# Mutating an antibody Fv against an Acinetobacter transposase

Our target was a transposase from Acinetobacter: MSKRHILKEVNAKSMCGMEIVVEQIFENTLEKNLTSAEIEQNWLPLSKIVISDKVINLDQDNTFAHPRTGKVFKVLNS

We started from this Fv, numbered sequentially along each chain: VH: EVQLVQSGAEVKKPGESLKISCKGSGYKFNEPRDGWVRQMPGKGLEWMGIIDLSDSDTRYSPSFQGQVTISADKSISTAYLQWSSLKASDTAMYYCARTRNTGRTLNFWGQGTLVTVSS VL: DIQMTQSPSSLSASVGDRVTITCRASQSIDNKVNWYQQKPGKAPKLLIYAASILQSGVPSRFSGSGSGTDFTLTISSLQPEDFATYYCQQFYSLPLTFGQGTKVEVK

Here is the predicted structure of the unmutated complex.
């Protein structure tokens, strides 16, 4: 069983309304011979984002603290 | 969409100065950094250095420290690469590349600027 | 400085072939390797972040693996548009360094 990962751009917003774009890690688990179309449709988000070459875990509220400034952002699901 | 547009090709003589540019548009990421990469004819990629467009913090490869100047004008989203005195060995393609967020990964690339230095 | 050594320097392959390119770091760098594709006359394009994570828009036939010193880029079924030179690049420490490149020629 192998796992595949992709980065996708997501929007995140602070309490003061500042919006940034970061990347979220998505996962696909290859258990059988899937077509390329099936693989593209089975990407599920992990609670992990990448910023400043660091993998940062999202809290249960889908939030993270910016590693340089400490400012809290919430990842937007849209 | 993010686009990086570099200044046009240059033909120069040894000893001349040169400043080439890389202008970004459509950039929506926090804290962009621009890197410069040299590709000598028929050769691979060489990282020259990187500049943070927000505060001009600049880091050079040791191979290029003191050989070039990297600068930026954040008001027009533009980075520069500059030589005070070109050598024939500076003949190469020069790419700019921009990170998404203060990383070391070169996510977006310009089209390249060919610099030819010959007598 | 961390040296990145790619092999092979070049290879010839047919459409549909599985292509494997390797990259070795001169020291352990965790998973801090990116892979780029460069077509003749064009700028490089990022394919793989941190050894194994695909960039959005990159076809799923591309995959990366490895950790420590040995890293692999695989194209599971080569397509005509995959004719290019591929570079690994470490981002573990400054200065950033690239492998020397692997030219993939389509036969």
């Amino acid at each position: 069983m192998s796992k595949r990962h992709i980065l996708k751009e997501v929007n995140a917003k602070s309490m003061c309304g500042m919006e940034i774009v970061v990347e979220q890690i998505f996962e696909n688990t290859l258990e059988k011979n899937l077509t390329s179309a099936e693989i593209e449709q089975n990407w599920l988000p992990l609670s992990k984002i990448v910023i400043s070459d660091k993998v940062i875990n999202l809290d249960q509220d889908n939030t993270f603290a910016h590693p340089r400034t400490g400012k809290v952002f919430k990842v937007l699901n849209s | 969409e993010v686009q990086l547009v570099q200044s046009g090709a240059e033909v120069k003589k040894p000893g001349e100065s040169l400043k080439i540019s890389c202008k970004g548009s459509g950039y929506k990421f926090n804290e962009p950094r621009d890197g410069w990469v040299r590709q000598m004819p028929g050769k691979g990629l060489e990282w020259m250095g990187i500049i943070d467009l927000s505060d001009s913090d600049t880091r050079y490869s040791p191979s290029f420290q003191g050989q070039v100047t990297i600068s930026a004008d954040k008001s027009i989203s533009t980075a520069y690469l500059q030589w005070s005195s070109l050598k024939a060995s500076d003949t190469a393609m020069y790419y700019c590349a921009r990170t998404r967020n203060t990383g070391r990964t070169l996510n977006f690339w310009g089209q390249g600027t060919l610099v030819t230095v010959s007598s | 400085d961390i040296q990145m050594t790619q092999s092979p320097s070049s290879l010839s392959a047919s459409v549909g072939d599985r292509v494997t390119i390797t990259c070795r770091a001169s020291q352990s760098i965790d998973n801090k390797v990116n892979w780029y594709q460069q077509k003749p006359g064009k700028a490089p394009k990022l394919l793989i972040y941190a050894a194994s994570i695909l960039q959005s828009g990159v076809p799923s036939r591309f995959s990366g693996s490895g950790s420590g010193t040995d890293f692999t880029l695989t194209i599971s079924s080569l397509q005509p548009e995959d004719f290019a030179t591929y570079y690994c690049q470490q981002f573990y420490s400054l200065p950033l360094t690239f492998g020397q490149g692997t030219k993939v020629e389509v036969k």

Every structure and every change in binding here was a computer prediction, with nothing measured in the lab.

## VH G103N and VL I53Q

With VH G103N and VL I53Q in place, the first candidate was predicted to bind far worse than the start, which remained our working design. VL I53, in CDR-L2, had rested against target H5, I6 and L7, while VH G103, in CDR-H3, only grazed target S52 and D53. The candidate had no reliable pose. Losing either hydrophobic packing or glycine's backbone freedom could have been responsible.

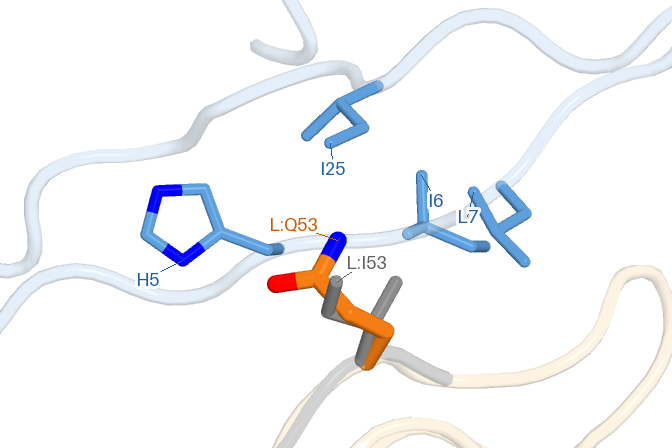
VL I53Q is overlaid on the earlier pose near target H5, I6, L7 and I25, with the old side chain gray, the new one orange and target residues blue. Here and below, any dashes link polar atoms that lie close in one sampled model; the text counts only contacts that most of the models share.

## VH N30D and VH T102P

Next came VH N30D with VH T102P, and predicted affinity fell sharply. N30, in CDR-H1, had brushed target I20 and H66, and T102, in CDR-H3, had hydrogen-bonded to target S52. Proline lacks a hydroxyl and constrains the backbone, making it the likelier culprit, but the paired mutations left no trustworthy complex to inspect.

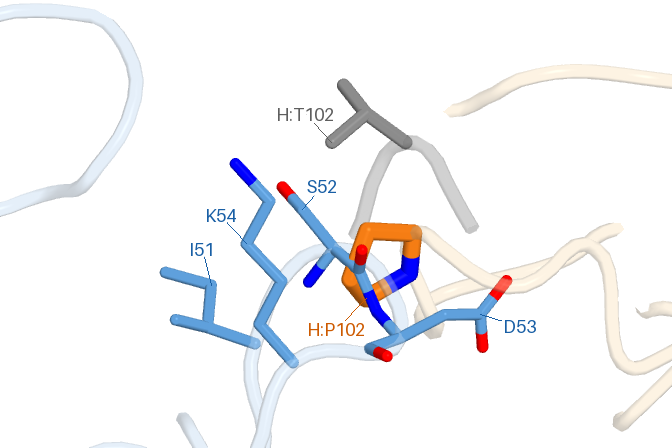
VH T102P is laid onto the earlier pose beside target I51, S52, D53 and K54.

## VH N101D and VL Q55L

Against the working design, VH N101D with VL Q55L won on predicted binding, and both were kept. In CDR-H3, N101 had touched target I51 and bonded to the backbone of target V21 and S52. D101 instead settled against S52, hydrogen-bonding to its backbone. In CDR-L2, Q55 had skimmed target I6, L7 and E23, whereas L55 packed against L7, a natural hydrophobic pairing. VH F29 also traded target E9 for I20. Neither mutation could claim the gain alone.

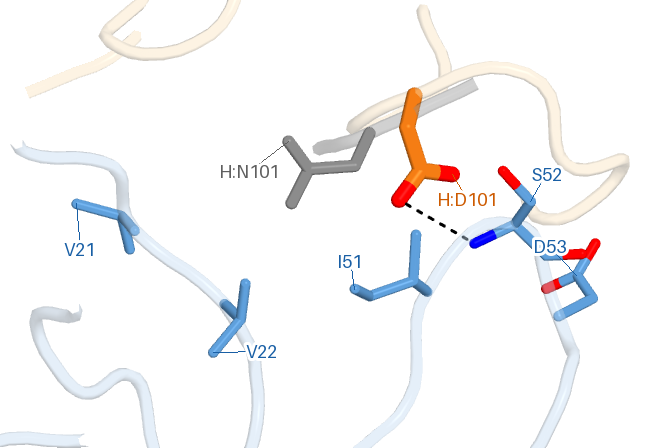
VH N101D is shown with target V21, I51, S52 and D53.

## VH D101L and VH T105S

The candidate carrying VH D101L and VH T105S was severely impaired in modelled binding. It could not be placed with confidence, so the old contacts were our only guide. Leucine could not supply aspartate's hydrogen bond to target S52. Serine retained the hydroxyl that T105, also in CDR-H3, had offered target D53, but may have held it less firmly in position.

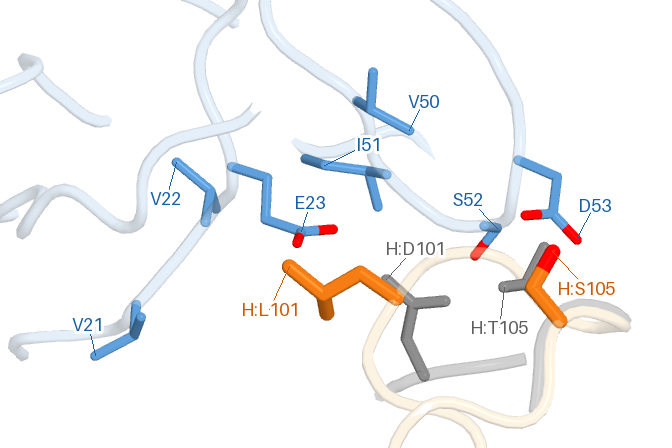
VH D101L and T105S are superimposed on the earlier pose near target V21, I51, S52 and D53.

## VH T105A and VL I53N

Under VH T105A and VL I53N, computed affinity dropped steeply, and no dependable pose emerged. T105 had hydrogen-bonded to target D53 through both backbone and side chain, and alanine removed the hydroxyl. Asparagine put a polar amide where I53 had covered target H5, I6 and L7. Either loss might have been enough.

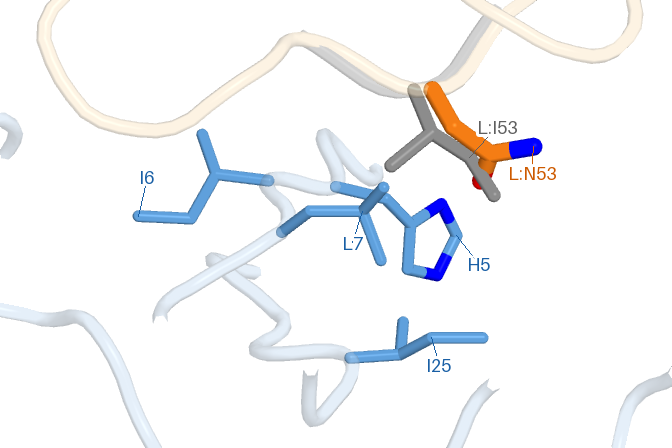
VL I53N is set onto the earlier pose beside target H5, I6, L7 and I25.

## VH G103E and VL L54I

The VH G103E, VL L54I candidate was expected to bind much less tightly than the working design, and its placement was uncertain. L54, in CDR-L2, had paired backbone to backbone with target strand residues H5 and L7. Isoleucine can make those bonds too, though its branching may have disturbed them. Alternatively, glutamate at VH 103 may have been repelled by nearby target D53.

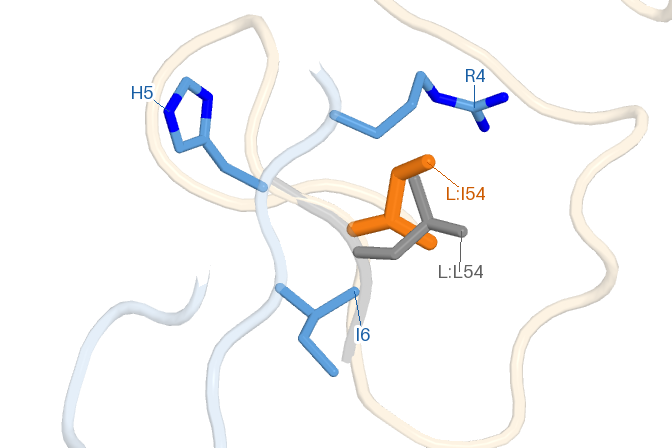
VL L54I appears with target R4, H5 and I6.

## VH E31R

With VH E31R alone, the Fv was predicted to bind far worse. E31, in CDR-H1, had lain against target R68 and formed a salt bridge with it. With arginine there, no convincing complex remained. Swapping an attraction for facing positive charges was the likely cause.

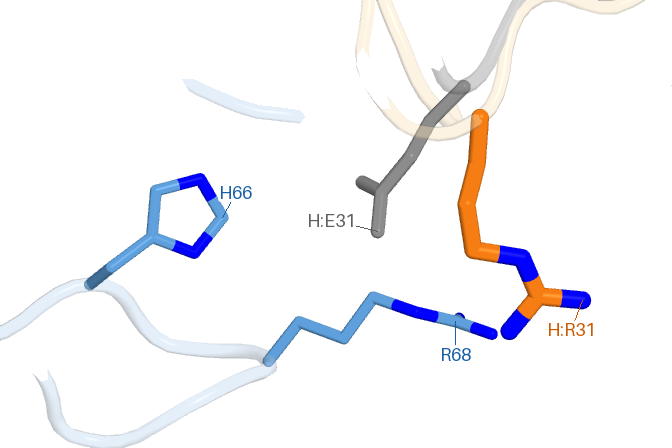
VH E31R is overlaid on the earlier pose near target H66 and R68.

## VL Y49N

Then came VL Y49N, and computed affinity decreased greatly. This framework tyrosine had spread over target L7, V50 and D53 and hydrogen-bonded to D53. The asparagine candidate lacked a credible pose, probably because a short amide could neither cover that partly hydrophobic patch nor reach as far.

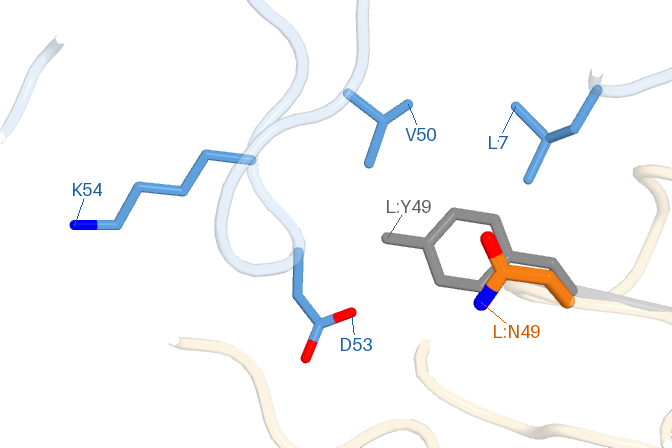
VL Y49N is laid onto the earlier pose with target L7, V50, D53 and K54.

## VH G103L and VL L54I

VH G103L with VL L54I lost heavily to the working design on predicted binding. The position of the Fv was too uncertain to tell whether the backbone bonds to target H5 and L7 survived. Amide, acidic and hydrophobic replacements for G103 had now all accompanied large losses, suggesting a need for glycine beside target S52 and D53. Each came with a second mutation, however, so that remained an inference.

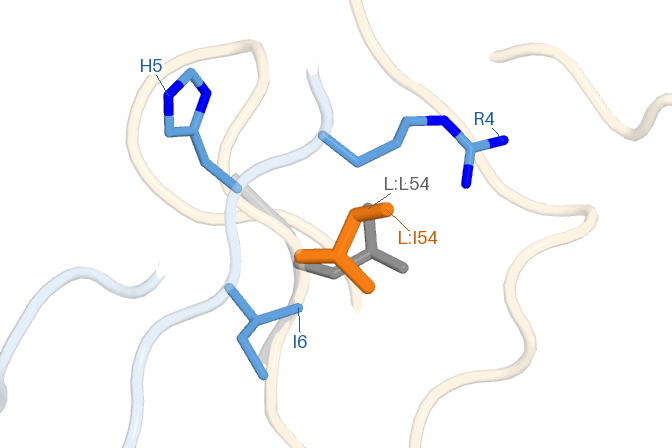
VL L54I is seen beside target R4, H5 and I6.

## VH T105N

In modelled binding, the VH T105N candidate was impaired. Threonine's hydrogen bonds to target D53 gave way to a glancing contact with target S52 and D53. VH D101 also let go of S52, and new contacts from VH R100 to target V21 and from the VH T102 backbone to S52 apparently did not compensate. Polarity alone seemed insufficient here without threonine's geometry.

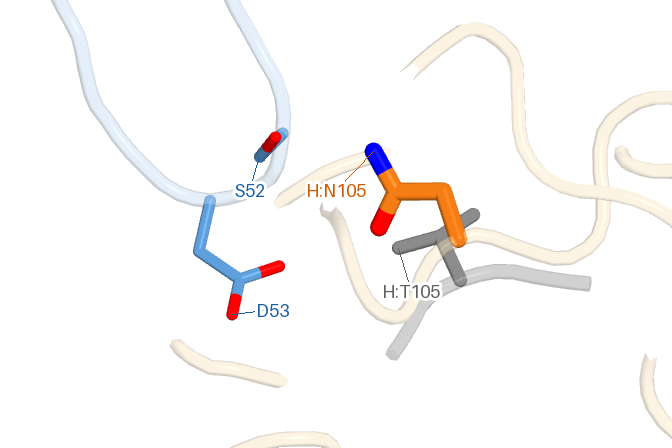
VH T105N is shown next to target S52 and D53.

## VL Y49W

Under VL Y49W, predicted affinity moved upward, and the mutation joined the working design. Tryptophan preserved the packing against target L7, V50 and D53 and the hydrogen bond to D53, and it also reached target V55. Its larger ring system probably covered more hydrophobic surface while still supplying a hydrogen-bond donor.

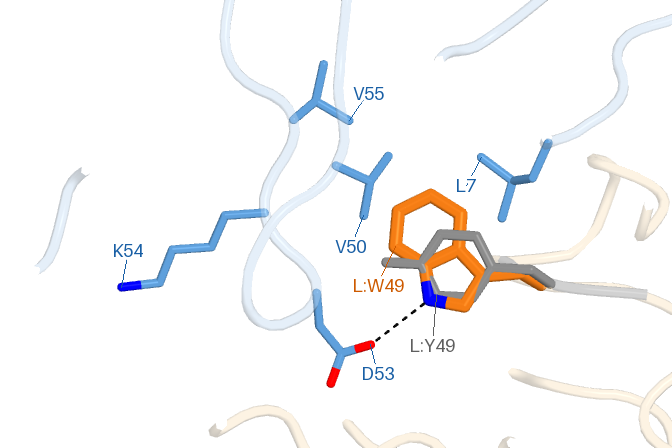
VL Y49W appears among target L7, V50, D53 and V55.

## VH S54G and VL W49Y

The VH S54G, VL W49Y candidate was expected to bind less tightly than the working design. VH 54, in CDR-H2, made no lasting contact as serine or glycine. The restored tyrosine held target L7 and V50 but lost D53 and V55, and VL L55 slipped off L7. That pointed toward the reversal, consistent with the previous candidate.

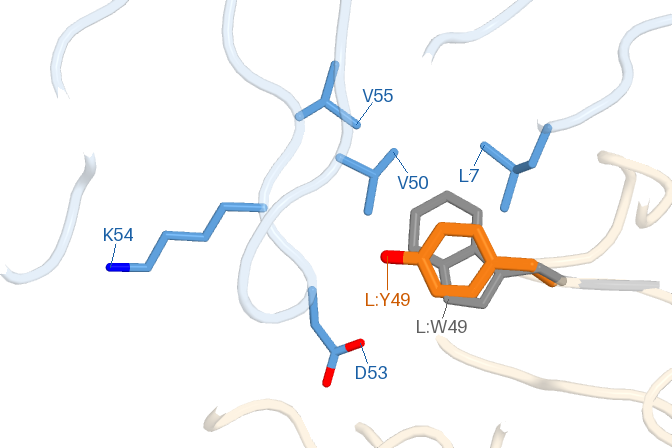
VL W49Y is shown with target L7, V50, D53 and V55.

## VH T102P and VL W49Y

With VH T102P and VL W49Y together, the Fv was predicted to bind far worse, with no reliable pose. It gave up both the hydroxyl facing target S52 and the ring that reached target V55. Earlier designs had been placed well with tyrosine, whereas neither proline candidate was, so suspicion fell mainly on proline.

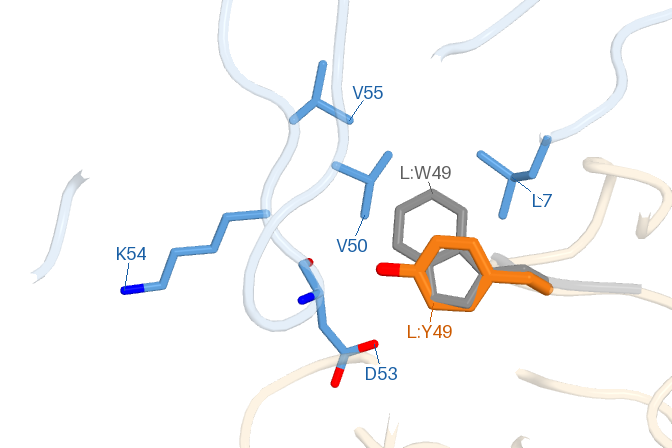
VL W49Y is superimposed on the earlier pose near target L7, V50, D53 and V55.

## VH N107T

For VH N107T, computed affinity roughly matched the working design, which stayed as it was. N107, in CDR-H3, had only just reached target E23, and threonine made no steady contact. There was apparently little to lose.

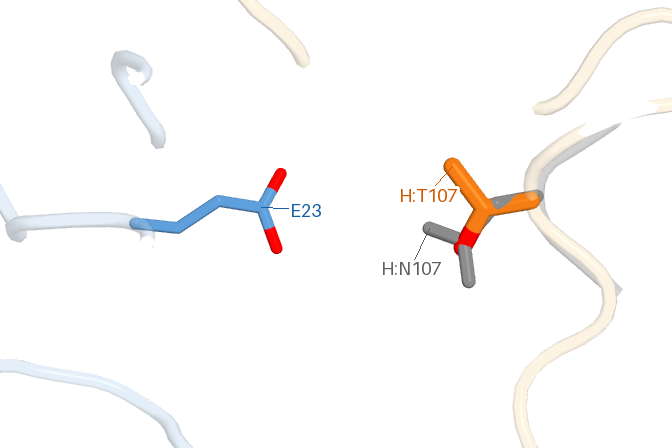
VH N107T is seen near target E23.

## VH N107K and VL L54F

Against the working design, VH N107K with VL L54F won on predicted binding, and both were carried forward. Lysine turned a marginal contact into salt bridges with target E9 and E23, its length and charge suiting that acidic patch. F54 kept the backbone pairing with target H5 and L7 and added packing against target R4.

The neighbors shifted too. VH R100 lost its bridge to target E23 and moved its packing from E9 and E23 to target V21. VH K28 gained a salt bridge to target E19, and VH N30 bonded to the V21 backbone. The credit could not be divided between the mutations.

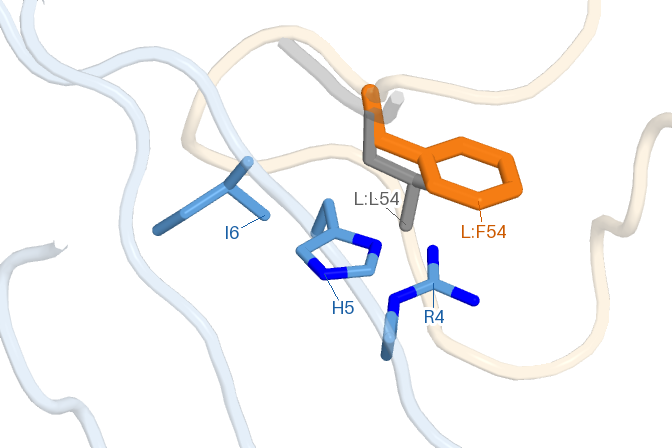
VL L54F appears beside target R4, H5 and I6.

## VH F29L and VL I53Y

The VH F29L, VL I53Y candidate was essentially unchanged in modelled binding and was not adopted. In CDR-H1, L29 retained target M18 and the backbone bond to target E19, but stopped packing against E19. Y53 held target H5 and L7 and exchanged I6 for I25. Elsewhere, VH D101 gained packing with target S52, and VH K107 lost it with target E23. Set beside the glutamine and asparagine candidates, this suggested that VL 53 needed hydrophobic bulk more than one exact shape.

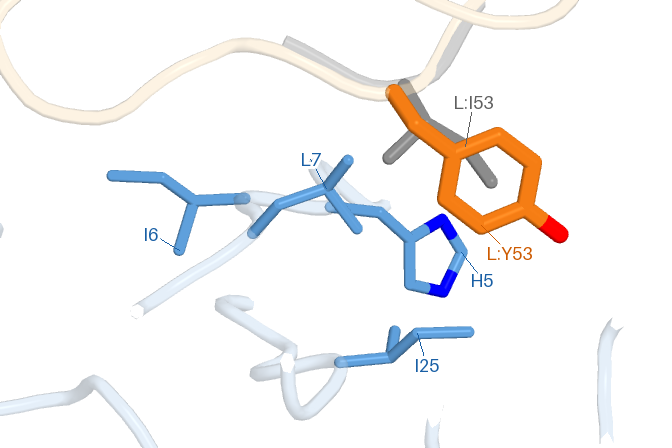
VL I53Y is shown among target H5, I6, L7 and I25.

## VH F29W and VL F54L

Under VH F29W and VL F54L, predicted affinity hardly moved, and neither was kept. W29 lost target E19 but lay against target M18, I20, H66 and T69. L54 preserved the backbone pairing while giving up packing with target R4. Other VL residues gained contacts with target L7 and K8 and lost them with V55 and R4. The tie hinted that VH K107 had mattered more than VL F54, although W29 could have masked a loss.

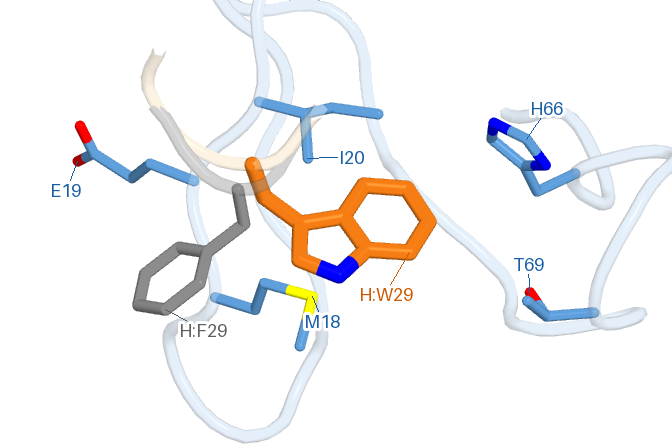
VH F29W appears with target M18, E19, I20, H66 and T69.

## VH S54Y

The VH S54Y candidate was expected to bind about as tightly as the working design and was not retained. Serine had scarcely reached target R68, while tyrosine packed against it. The contacts did not explain why this brought no gain.

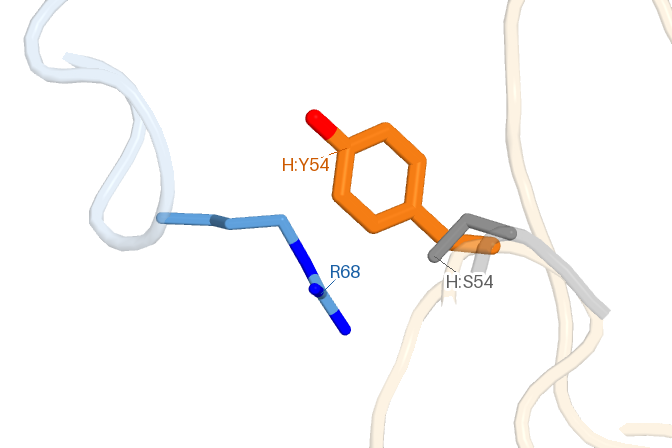
VH S54Y is shown beside target R68.

## The design with VH N101D and N107K, and VL Y49W, L54F and Q55L

These five mutations gave the best design overall, with a confidently modelled interface and far better predicted binding than the start: VH: EVQLVQSGAEVKKPGESLKISCKGSGYKFNEPRDGWVRQMPGKGLEWMGIIDLSDSDTRYSPSFQGQVTISADKSISTAYLQWSSLKASDTAMYYCARTRDTGRTLKFWGQGTLVTVSS VL: DIQMTQSPSSLSASVGDRVTITCRASQSIDNKVNWYQQKPGKAPKLLIWAASIFLSGVPSRFSGSGSGTDFTLTISSLQPEDFATYYCQQFYSLPLTFGQGTKVEVK

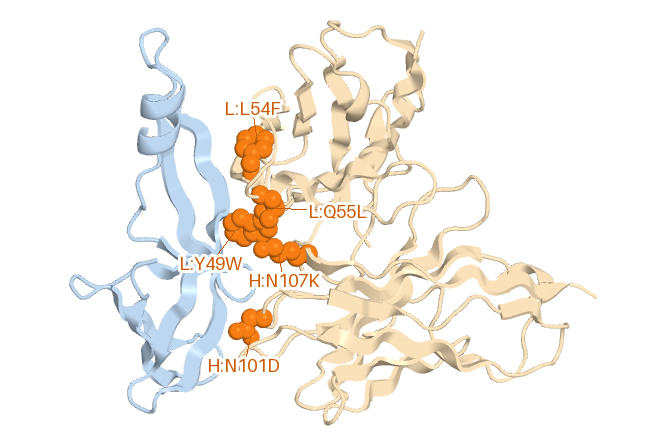
The whole final complex shows the target in pale blue and the binder in pale orange, with side chains that differ from the start as orange spheres.

So what did this target want? On VL, the predictions favored a large aromatic hydrogen-bond donor at 49, preferably tryptophan, over target L7, V50, D53 and V55. They accepted isoleucine or tyrosine at 53, and leucine or phenylalanine at 54, whose backbone paired with the target strand.

On VH, they favored glutamate at 31 opposite target R68, and threonine at 105 for target D53. Less directly, they supported threonine at 102 for target S52, glycine at 103, and lysine at 107 for target E9 and E23. VH D101 and VL L55 were favored as a pair, while VH 29 appeared to accept several hydrophobic side chains.

The predictions argued against arginine at VH 31 and asparagine at VH 105 or VL 49. From paired mutations only, they also cautioned against leucine at VH 101, proline at VH 102, a side chain at VH 103, smaller residues at VH 105, amides at VL 53 and isoleucine at VL 54.